Nanobody recognition of the mycobacterial lipoprotein LppH

The target is lipoprotein LppH from Mycobacterium, or possibly one domain of it, and the binder is a nanobody of 117 residues. Every structure and outcome described here comes from computation, and none from experiment.

Target sequence: MQSWSSCSNRRFVEVTPGQDDAAWTVADVVNDNGMLSSSQVQEGGDGWTCQRALTARNNVTIDIVTCAYSQPDLVAIGIANQIAAKVAKQ

Starting design: QVQLAESGGGLVQPGGSLRLSCSASGGIIDNYAFGWYRQAPGKQRELVASIGNALLGLTNYADSVKGRFTISRDNVEKRVYLEMNNLKPEDTAVYYCNARYPPYKYWGQGTQVTVSS

Folding the sequences together gives this model.
């Protein structure tokens, strides 16, 4: 697997035993003050998309993935922000 | 590992209603997003409605069924429903339940819906 940043706008194939191969197109990584986010869309998946948000606060790594047929922007980011805010109060 | 079984299909008059049910077993069903697909004779299978996992629960619909179809899930009974109202002859198809939790995807065997006078 290529590094997070170097995998932007790349196609890759996921091979899972007992399942058909799945191909994904990965969007550009966005870095907003240390909140990294990206999404990947499955080819032939009828809009099936996974969004990942990755950040760290107070020595805690926060890594959220959400997948759906139609995913509102910022759902993974919104969850990560809520967790980061709770971690910051500690 | 996930097994899906559809029920509730049948013959109905135009303007009528049906409620499809998809029972799901084998695995942690709350983690799965679900879709209802349909396939009419000679046509490609198409997604008509989807619902996110138990936490998110976001719904989406094909334009051809918006306002007429409603997808929902019962996380206790591990069932997914498609309420179909104001049915039209063009809704005639085999309806399939689909479950996804990457990298896993599963299909049911389908239930026939026929809308005819």
């Amino acid at each position: 697997m290529q590094s997070w940043s170097s995998c932007s706008n790349r196609r890759f194939v996921e091979v899972t035993p007992g399942q058909d191969d799945a191909a994904w197109t990965v969007a550009d990584v966005v870095n907003d003050n240390g909140m990294l986010s990206s999404s990947q869309v499955q080819e032939g998946g009828d809009g099936w998309t996974c969004q990942r948000a990755l950040t760290a606060r107070n020595n805690v790594t926060i890594d959220i993935v959400t997948c759906a047929y139609s995913q509102p922007d910022l759902v993974a980011i919104g969850i990560a922000n809520q967790i980061a805010a709770k971690v910051a109060k500690q | 590992q996930v097994q899906l079984a559809e029920s509730g299909g049948g013959l109905v008059q135009p303007g009528g209603s049906l409620r499809l049910s998809c029972s799901a077993s084998g695995g942690i069903i709350d983690n799965y997003a679900f879709g209802w697909y349909r396939q009419a004779p000679g046509k490609q299978r198409e997604l008509v409605a989807s619902i996110g996992n138990a936490l998110l629960g976001l719904t989406n619909y094909a334009d051809s069924v918006k306002g007429r179809f409603t997808i929902s899930r019962d996380n206790v009974e591990k069932r997914v429903y498609l309420e179909m109202n104001n049915l039209k002859p063009e809704d005639t198809a085999v309806y399939y339940c689909n479950a996804r939790y990457p990298p896993y995807k599963y299909w049911g065997q389908g239930t026939q819906v026929t809308v005819s006078s």

Residues are numbered sequentially along each chain, not by an antibody convention. The starting design sits mainly against the target's strands and adjoining loops. Target Y69 is surrounded by binder Y37 and L47 from the framework, S50 from CDR2, and N98 and R100 from CDR3. Binder Y37 and L47 also meet target D46, while A33, R100 and P102 gather around target W48. On one flank, binder L58 touches target P72; on the other, binder residues 103 to 105 run along target T16 and Q19. Each mutant is made from, and compared with, the best design so far, called the working design.

1. S50V/R100M changes two binder residues beside target Y69. S50 rests against its ring, while R100 lies along W48 and Y69 and hydrogen-bonds to Q42 and Y69. The mutant is less likely to bind, by the model, and the starting design is kept. No reliable pose emerges, so its contacts cannot be described. Methionine lacks arginine's charge and hydrogen-bond donors, and valine puts a branched, nonpolar group in place of a small polar one. Either change could be responsible.

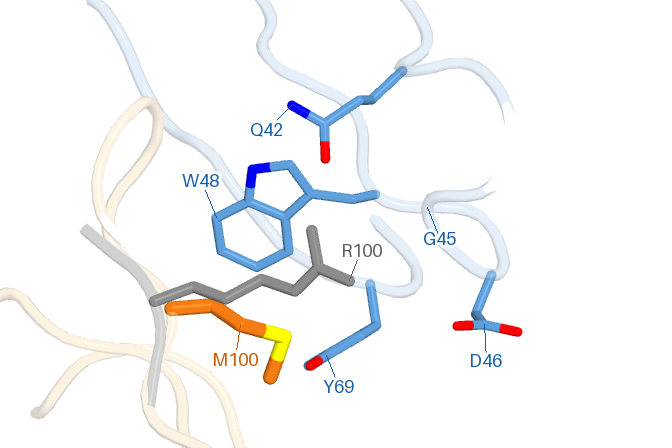
R100M, with the mutant laid onto the earlier design's pose, showing the old side chain in gray, the new one in orange, and target Q42, D46, W48 and Y69 in blue. Throughout, dashed lines are the polar contacts of just the one model drawn; the text follows the consensus of the predictions, so the two can differ.

2. L58F enlarges a CDR2 side chain that touches target P72. The mutation is predicted to improve binding and enters the working design. The phenylalanine keeps P72 and also reaches target Q71 and V75, where a loop leads into a helix. Aromatic rings sit well against proline, and the broader side chain probably covers more of this largely nonpolar patch.

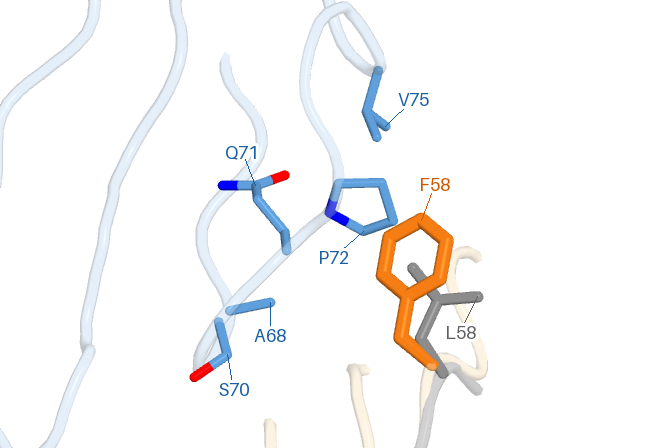
L58F beside target A68, Q71, P72 and V75.

3. F34V/P102Y combines a CDR1 residue that only grazes target Y69 with a CDR3 proline that lies against target W48 and C67. The calculation favors the pair, and both are carried forward. V34 remains at the margin of Y69. Y102 gives up W48 but spreads across E14, W24, C50 and C67, and forms a hydrogen bond to E14. That wider footprint could explain the gain, but so could an effect of V34 within the nanobody, and this mutant cannot separate them.

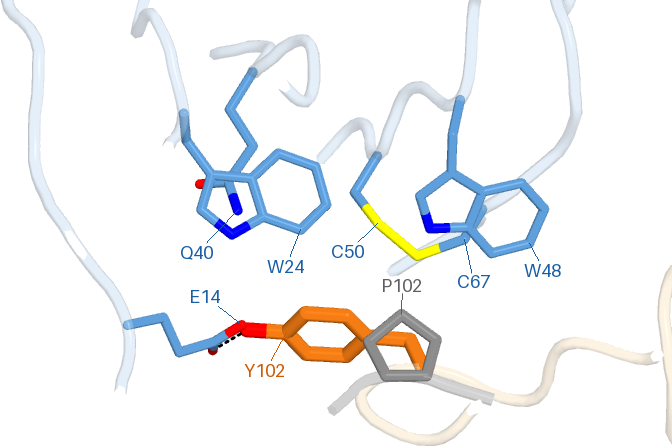
P102Y among target E14, W24, W48, C50 and C67.

4. V34I/Y104H adds a carbon at binder position 34, on the fringe of target Y69, and replaces the tyrosine that rests on target T16 and Q19. The combination is predicted to be tolerated, with no real gain, and is not retained. I34 is as peripheral as valine, and H104 only brushes T16 and Q19. Unless the two changes offset each other, close contact at this edge seems to count for little.

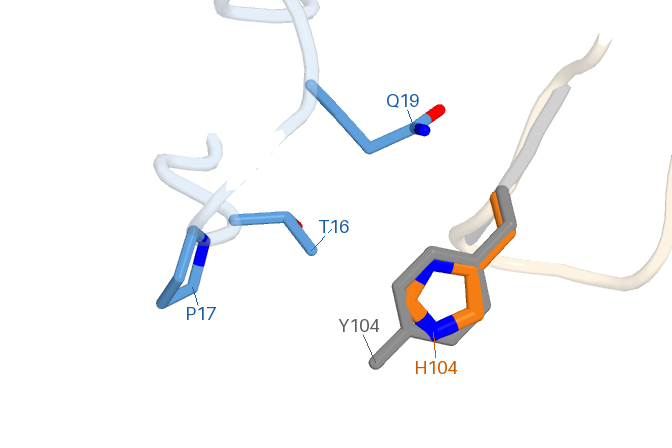
Y104H next to target T16, P17 and Q19.

5. R100F puts an aromatic ring in place of the arginine that lies against target W48 and Y69 and hydrogen-bonds to Q42 and Y69. It is expected to reduce affinity sharply, and R100 stays. The model finds no dependable pose. Although the site has aromatic walls, it apparently needs more than a hydrophobic filler. Phenylalanine is rigid and uncharged, whereas arginine can bend between the rings and deliver a positive, hydrogen-bonding tip.

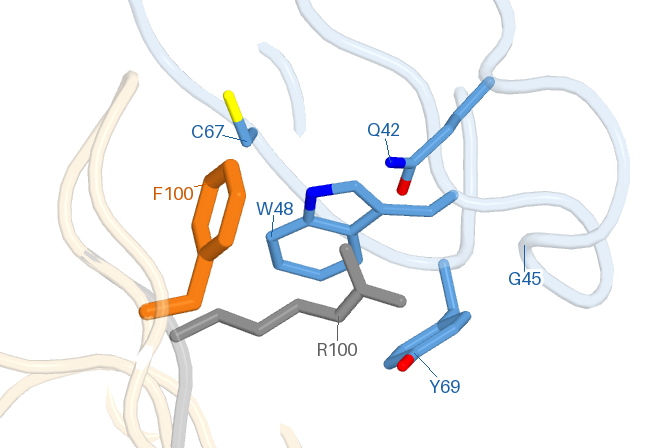
R100F with target Q42, W48, C67 and Y69.

6. Y102N shortens the binder side chain that covers target E14, W24, C50 and C67 and hydrogen-bonds to E14. The calculation finds little to choose between the two, so tyrosine remains. N102 still meets W24, C50 and C67, and trades the bond to E14 for one to W48. Binder R100 loses its hydrogen bond to target Y69. The new bond may compensate for these losses, or the lost bonds may contribute little individually.

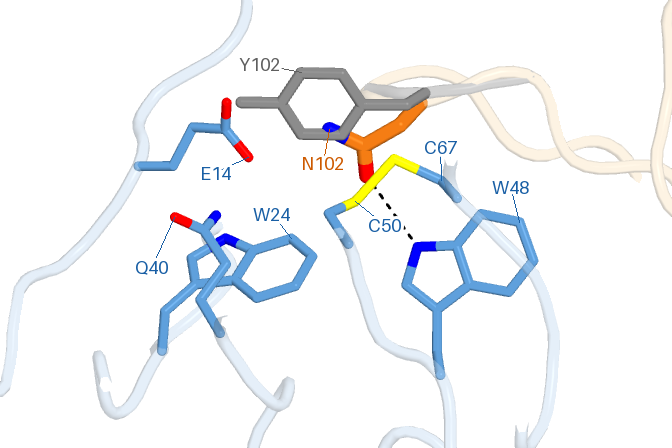
Y102N among target E14, W24, W48, C50 and C67.

7. N98W replaces a small CDR3 amide, hydrogen-bonded to target Y69, with the largest aromatic side chain. The change is predicted to impair binding and is set aside. W98 touches Y69 without bonding to it, and framework N60 loses a hydrogen bond it makes to the Y69 backbone in the working design. The indole probably crowds an already enclosed tyrosine and shifts the fit around it.

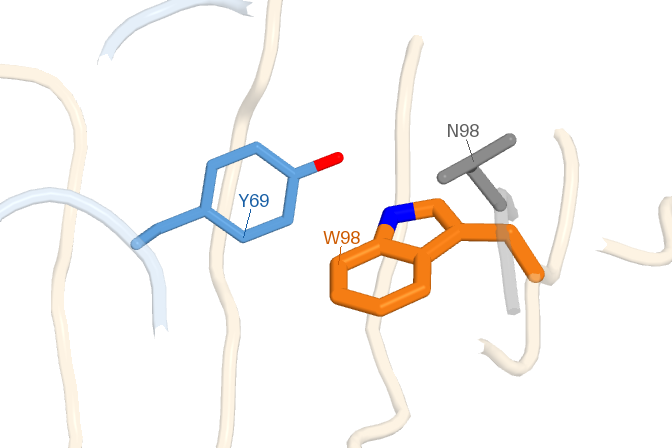
N98W beside target Y69.

8. Y102L exchanges the tyrosine spanning target E14, W24, C50 and C67 for a branched aliphatic residue. This mutant is disfavored by the calculation, and Y102 is kept. Leucine maintains contact with W24, C50 and C67 but forms no hydrogen bond. Tyrosine engages E14, and asparagine and the original proline each engage W48, while leucine engages neither. Touching only the middle of this patch may be insufficient.

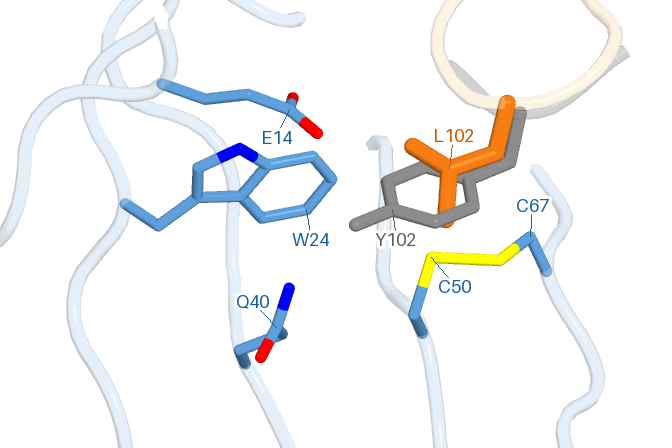
L102 in place of Y102 (Y102L), with target E14, W24, C50 and C67.

9. K105Q removes a positive charge near the end of CDR3, where the binder's backbone hydrogen-bonds to target Q19. Predicted affinity is essentially unchanged, and the lysine stays. Q105 makes the same bond. Since the contact uses the main chain, the identity of the side chain probably matters little.

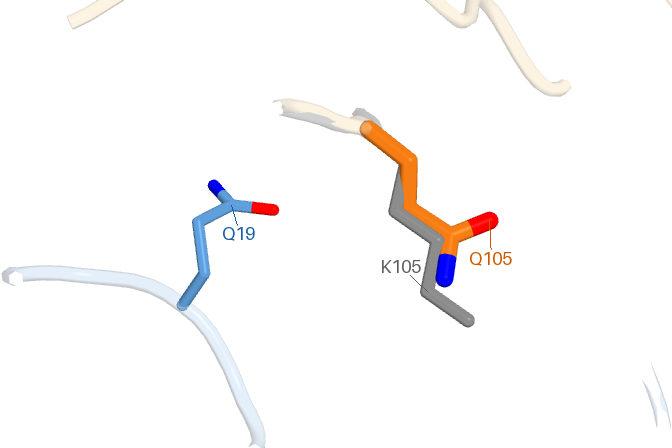
K105Q next to target Q19.

10. G52A adds a methyl group to a CDR2 position that has no consistent contact with the target. The mutation is predicted to be advantageous and joins the working design. A52 makes only faint contact with target A68, but binder Y37 now lies against Y69 in addition to bonding to it. So small a direct contact hardly explains the gain. Alanine may restrict a flexible backbone and help the neighboring residues settle.

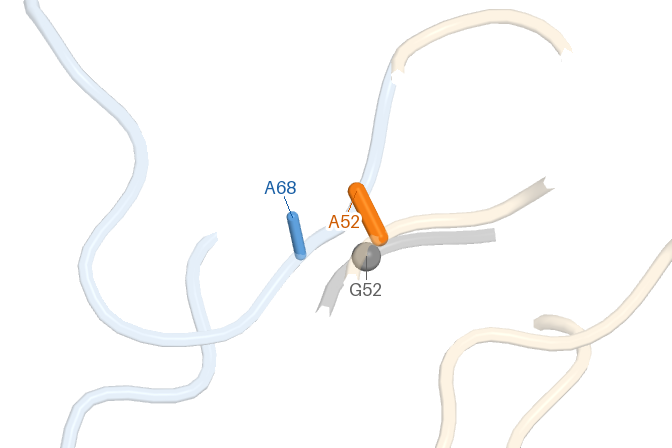
G52A near target A68.

11. R100K substitutes an amine for the guanidinium of the arginine that contacts target Q42, W48 and Y69. By the model, the mutant is about as likely to bind as the working design, which keeps R100. Lysine still lies along W48 and Y69 and hydrogen-bonds to Y69. The bond to Q42 disappears, as does the packing of binder Y37 against Y69 and of L56 against T66. Set beside the phenylalanine and methionine mutants, this suggests that the site suits a long, flexible cation, perhaps because of its aromatic rings and the nearby acidic D46.

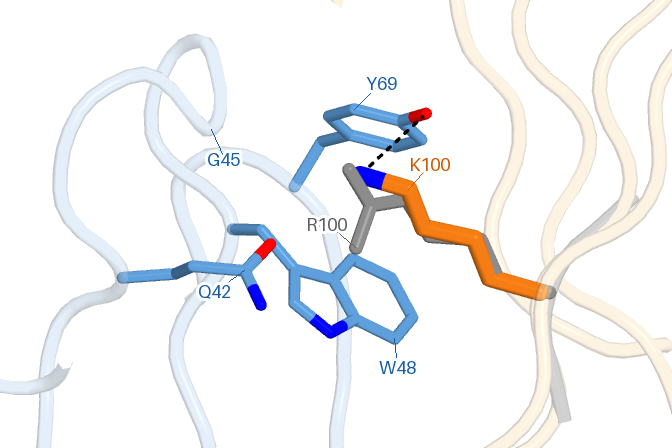
R100K with target Q42, W48 and Y69.

12. F58L restores the original leucine at a position where phenylalanine now touches target A68, Q71 and P72. The reversal is expected to reduce affinity, so F58 is retained. Leucine reaches only Q71, and binder L56 loses contact with target T66. The result agrees with mutant 2 in a different background and supports the idea that the ring's breadth is useful here.

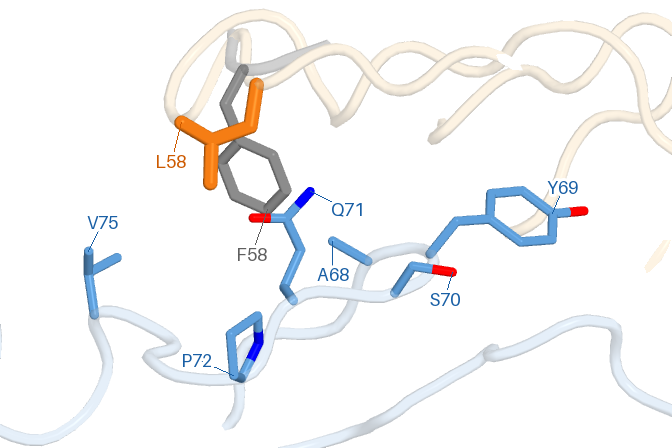
F58L beside target A68, Q71, P72 and V75.

13. S50R introduces a long, charged side chain where serine sits against target Y69. It is predicted to be severely damaging and is discarded. R50 touches Y69 and gains a hydrogen bond to the backbone of target D46, while binder Y102 picks up target V65. However, framework Y37 and L47 both lose their contacts with Y69. The arginine seems too large for this space, and its new bond apparently cannot pay for disturbing the enclosure around the tyrosine.

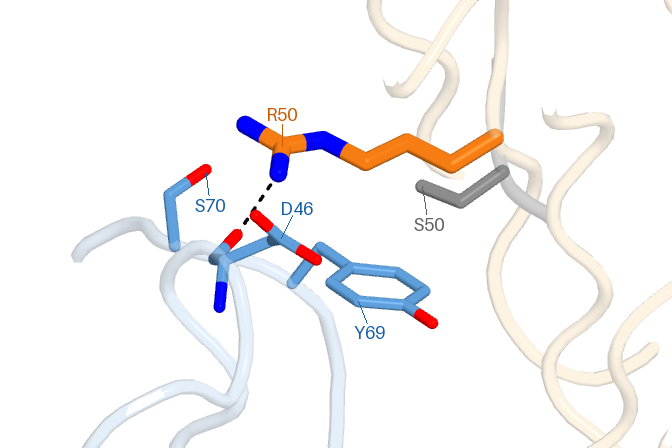
S50R with target D46, Y69 and S70.

14. Y102P returns proline to the binder position from which tyrosine contacts target E14, W24, C50 and C67. The calculation neither favors nor disfavors it, and Y102 stays. Proline again rests on W48 and C67, and its rigidity may make up for the smaller footprint. Tyrosine therefore shows no clear advantage in this background. The gain in mutant 3 may owe something to F34V, although that mutation is never tested alone.

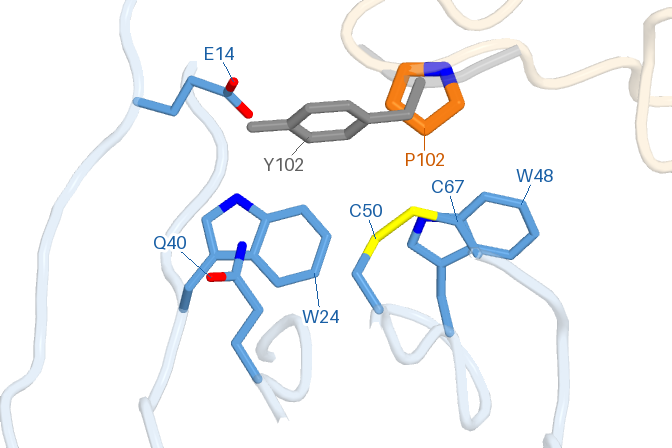
Y102P among target E14, W24, W48, C50 and C67.

15. L56R places a charge in CDR2, where leucine leans on target T66. The model makes this mutant less likely to bind, and leucine is kept. R56 leaves T66 and merely skims target P72, D73 and V75. Binder Y102 gains a hydrogen bond to target R52 and a contact with V65, but F58 loses A68 and P72, and Y37 no longer packs against Y69. The T66 contact also lapses in mutant 11 at no evident cost, so the disturbance of F58 is the likelier cause.

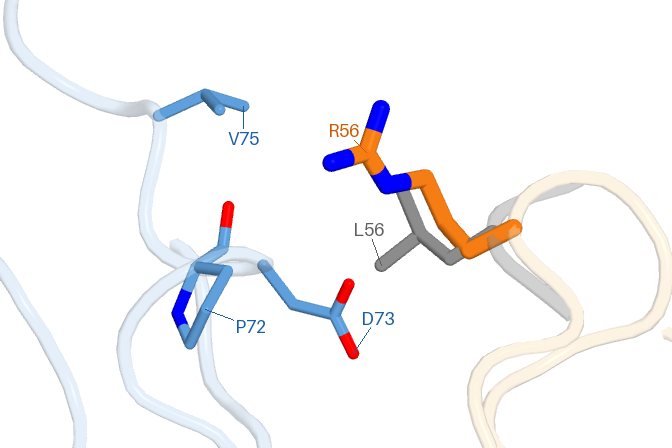
L56R near target P72, D73 and V75, with the old binder laid onto the new pose.

16. G35A/K105L alters a CDR1 glycine at the edge of target Y69 and the lysine whose backbone bonds to target Q19. The pair is predicted to be tolerated without benefit, and neither is adopted. L105 preserves the backbone bond, as glutamine does. A35 now presses against Y69, while binder Y37 loses both its hydrogen bond and its packing with that residue. One contact may simply replace another in a space that is already full.

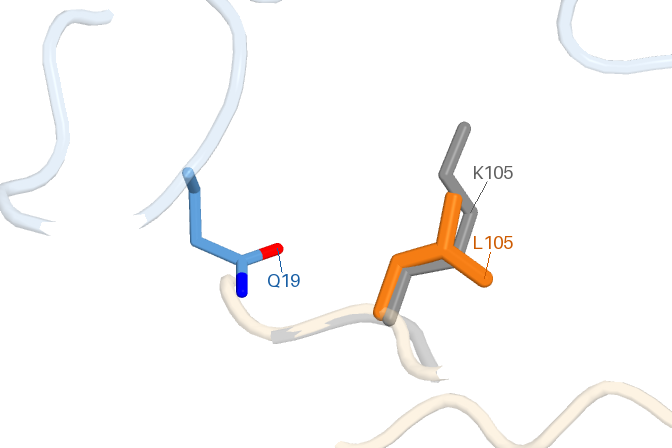
K105L next to target Q19.

The best design overall is the working design reached at mutant 10. It carries F34V/G52A/L58F/P102Y, has a confidently modelled interface, and is predicted to be far more likely to bind than the starting design.

Final design: QVQLAESGGGLVQPGGSLRLSCSASGGIIDNYAVGWYRQAPGKQRELVASIANALLGFTNYADSVKGRFTISRDNVEKRVYLEMNNLKPEDTAVYYCNARYYPYKYWGQGTQVTVSS

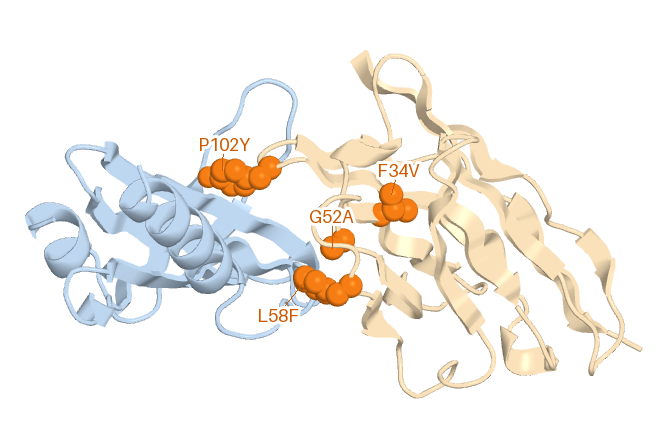
The whole final complex, with the target in pale blue, the binder in pale orange, and the side chains that differ from the start as orange spheres.

The predictions favor a binder that encloses target Y69 without crowding it. Binder Y37 and L47 line this site and also meet target D46, with a small serine at position 50 and a hydrogen-bonding asparagine at 98. Position 100 is best served by arginine or lysine, lying against target W48 and Y69. In CDR2, the calculation prefers phenylalanine to leucine at 58, over target A68, Q71 and P72, along with alanine over glycine at 52 and leucine over arginine at 56.

There is more predicted freedom elsewhere in CDR3. Position 102 accepts tyrosine, asparagine or proline, each of which reaches target E14 or W48, while 104 appears to tolerate histidine and 105 contributes through its backbone. The changes to avoid, by the model, are bulky residues at 50 and 98, a nonpolar residue at 100, leucine at 102 and arginine at 56.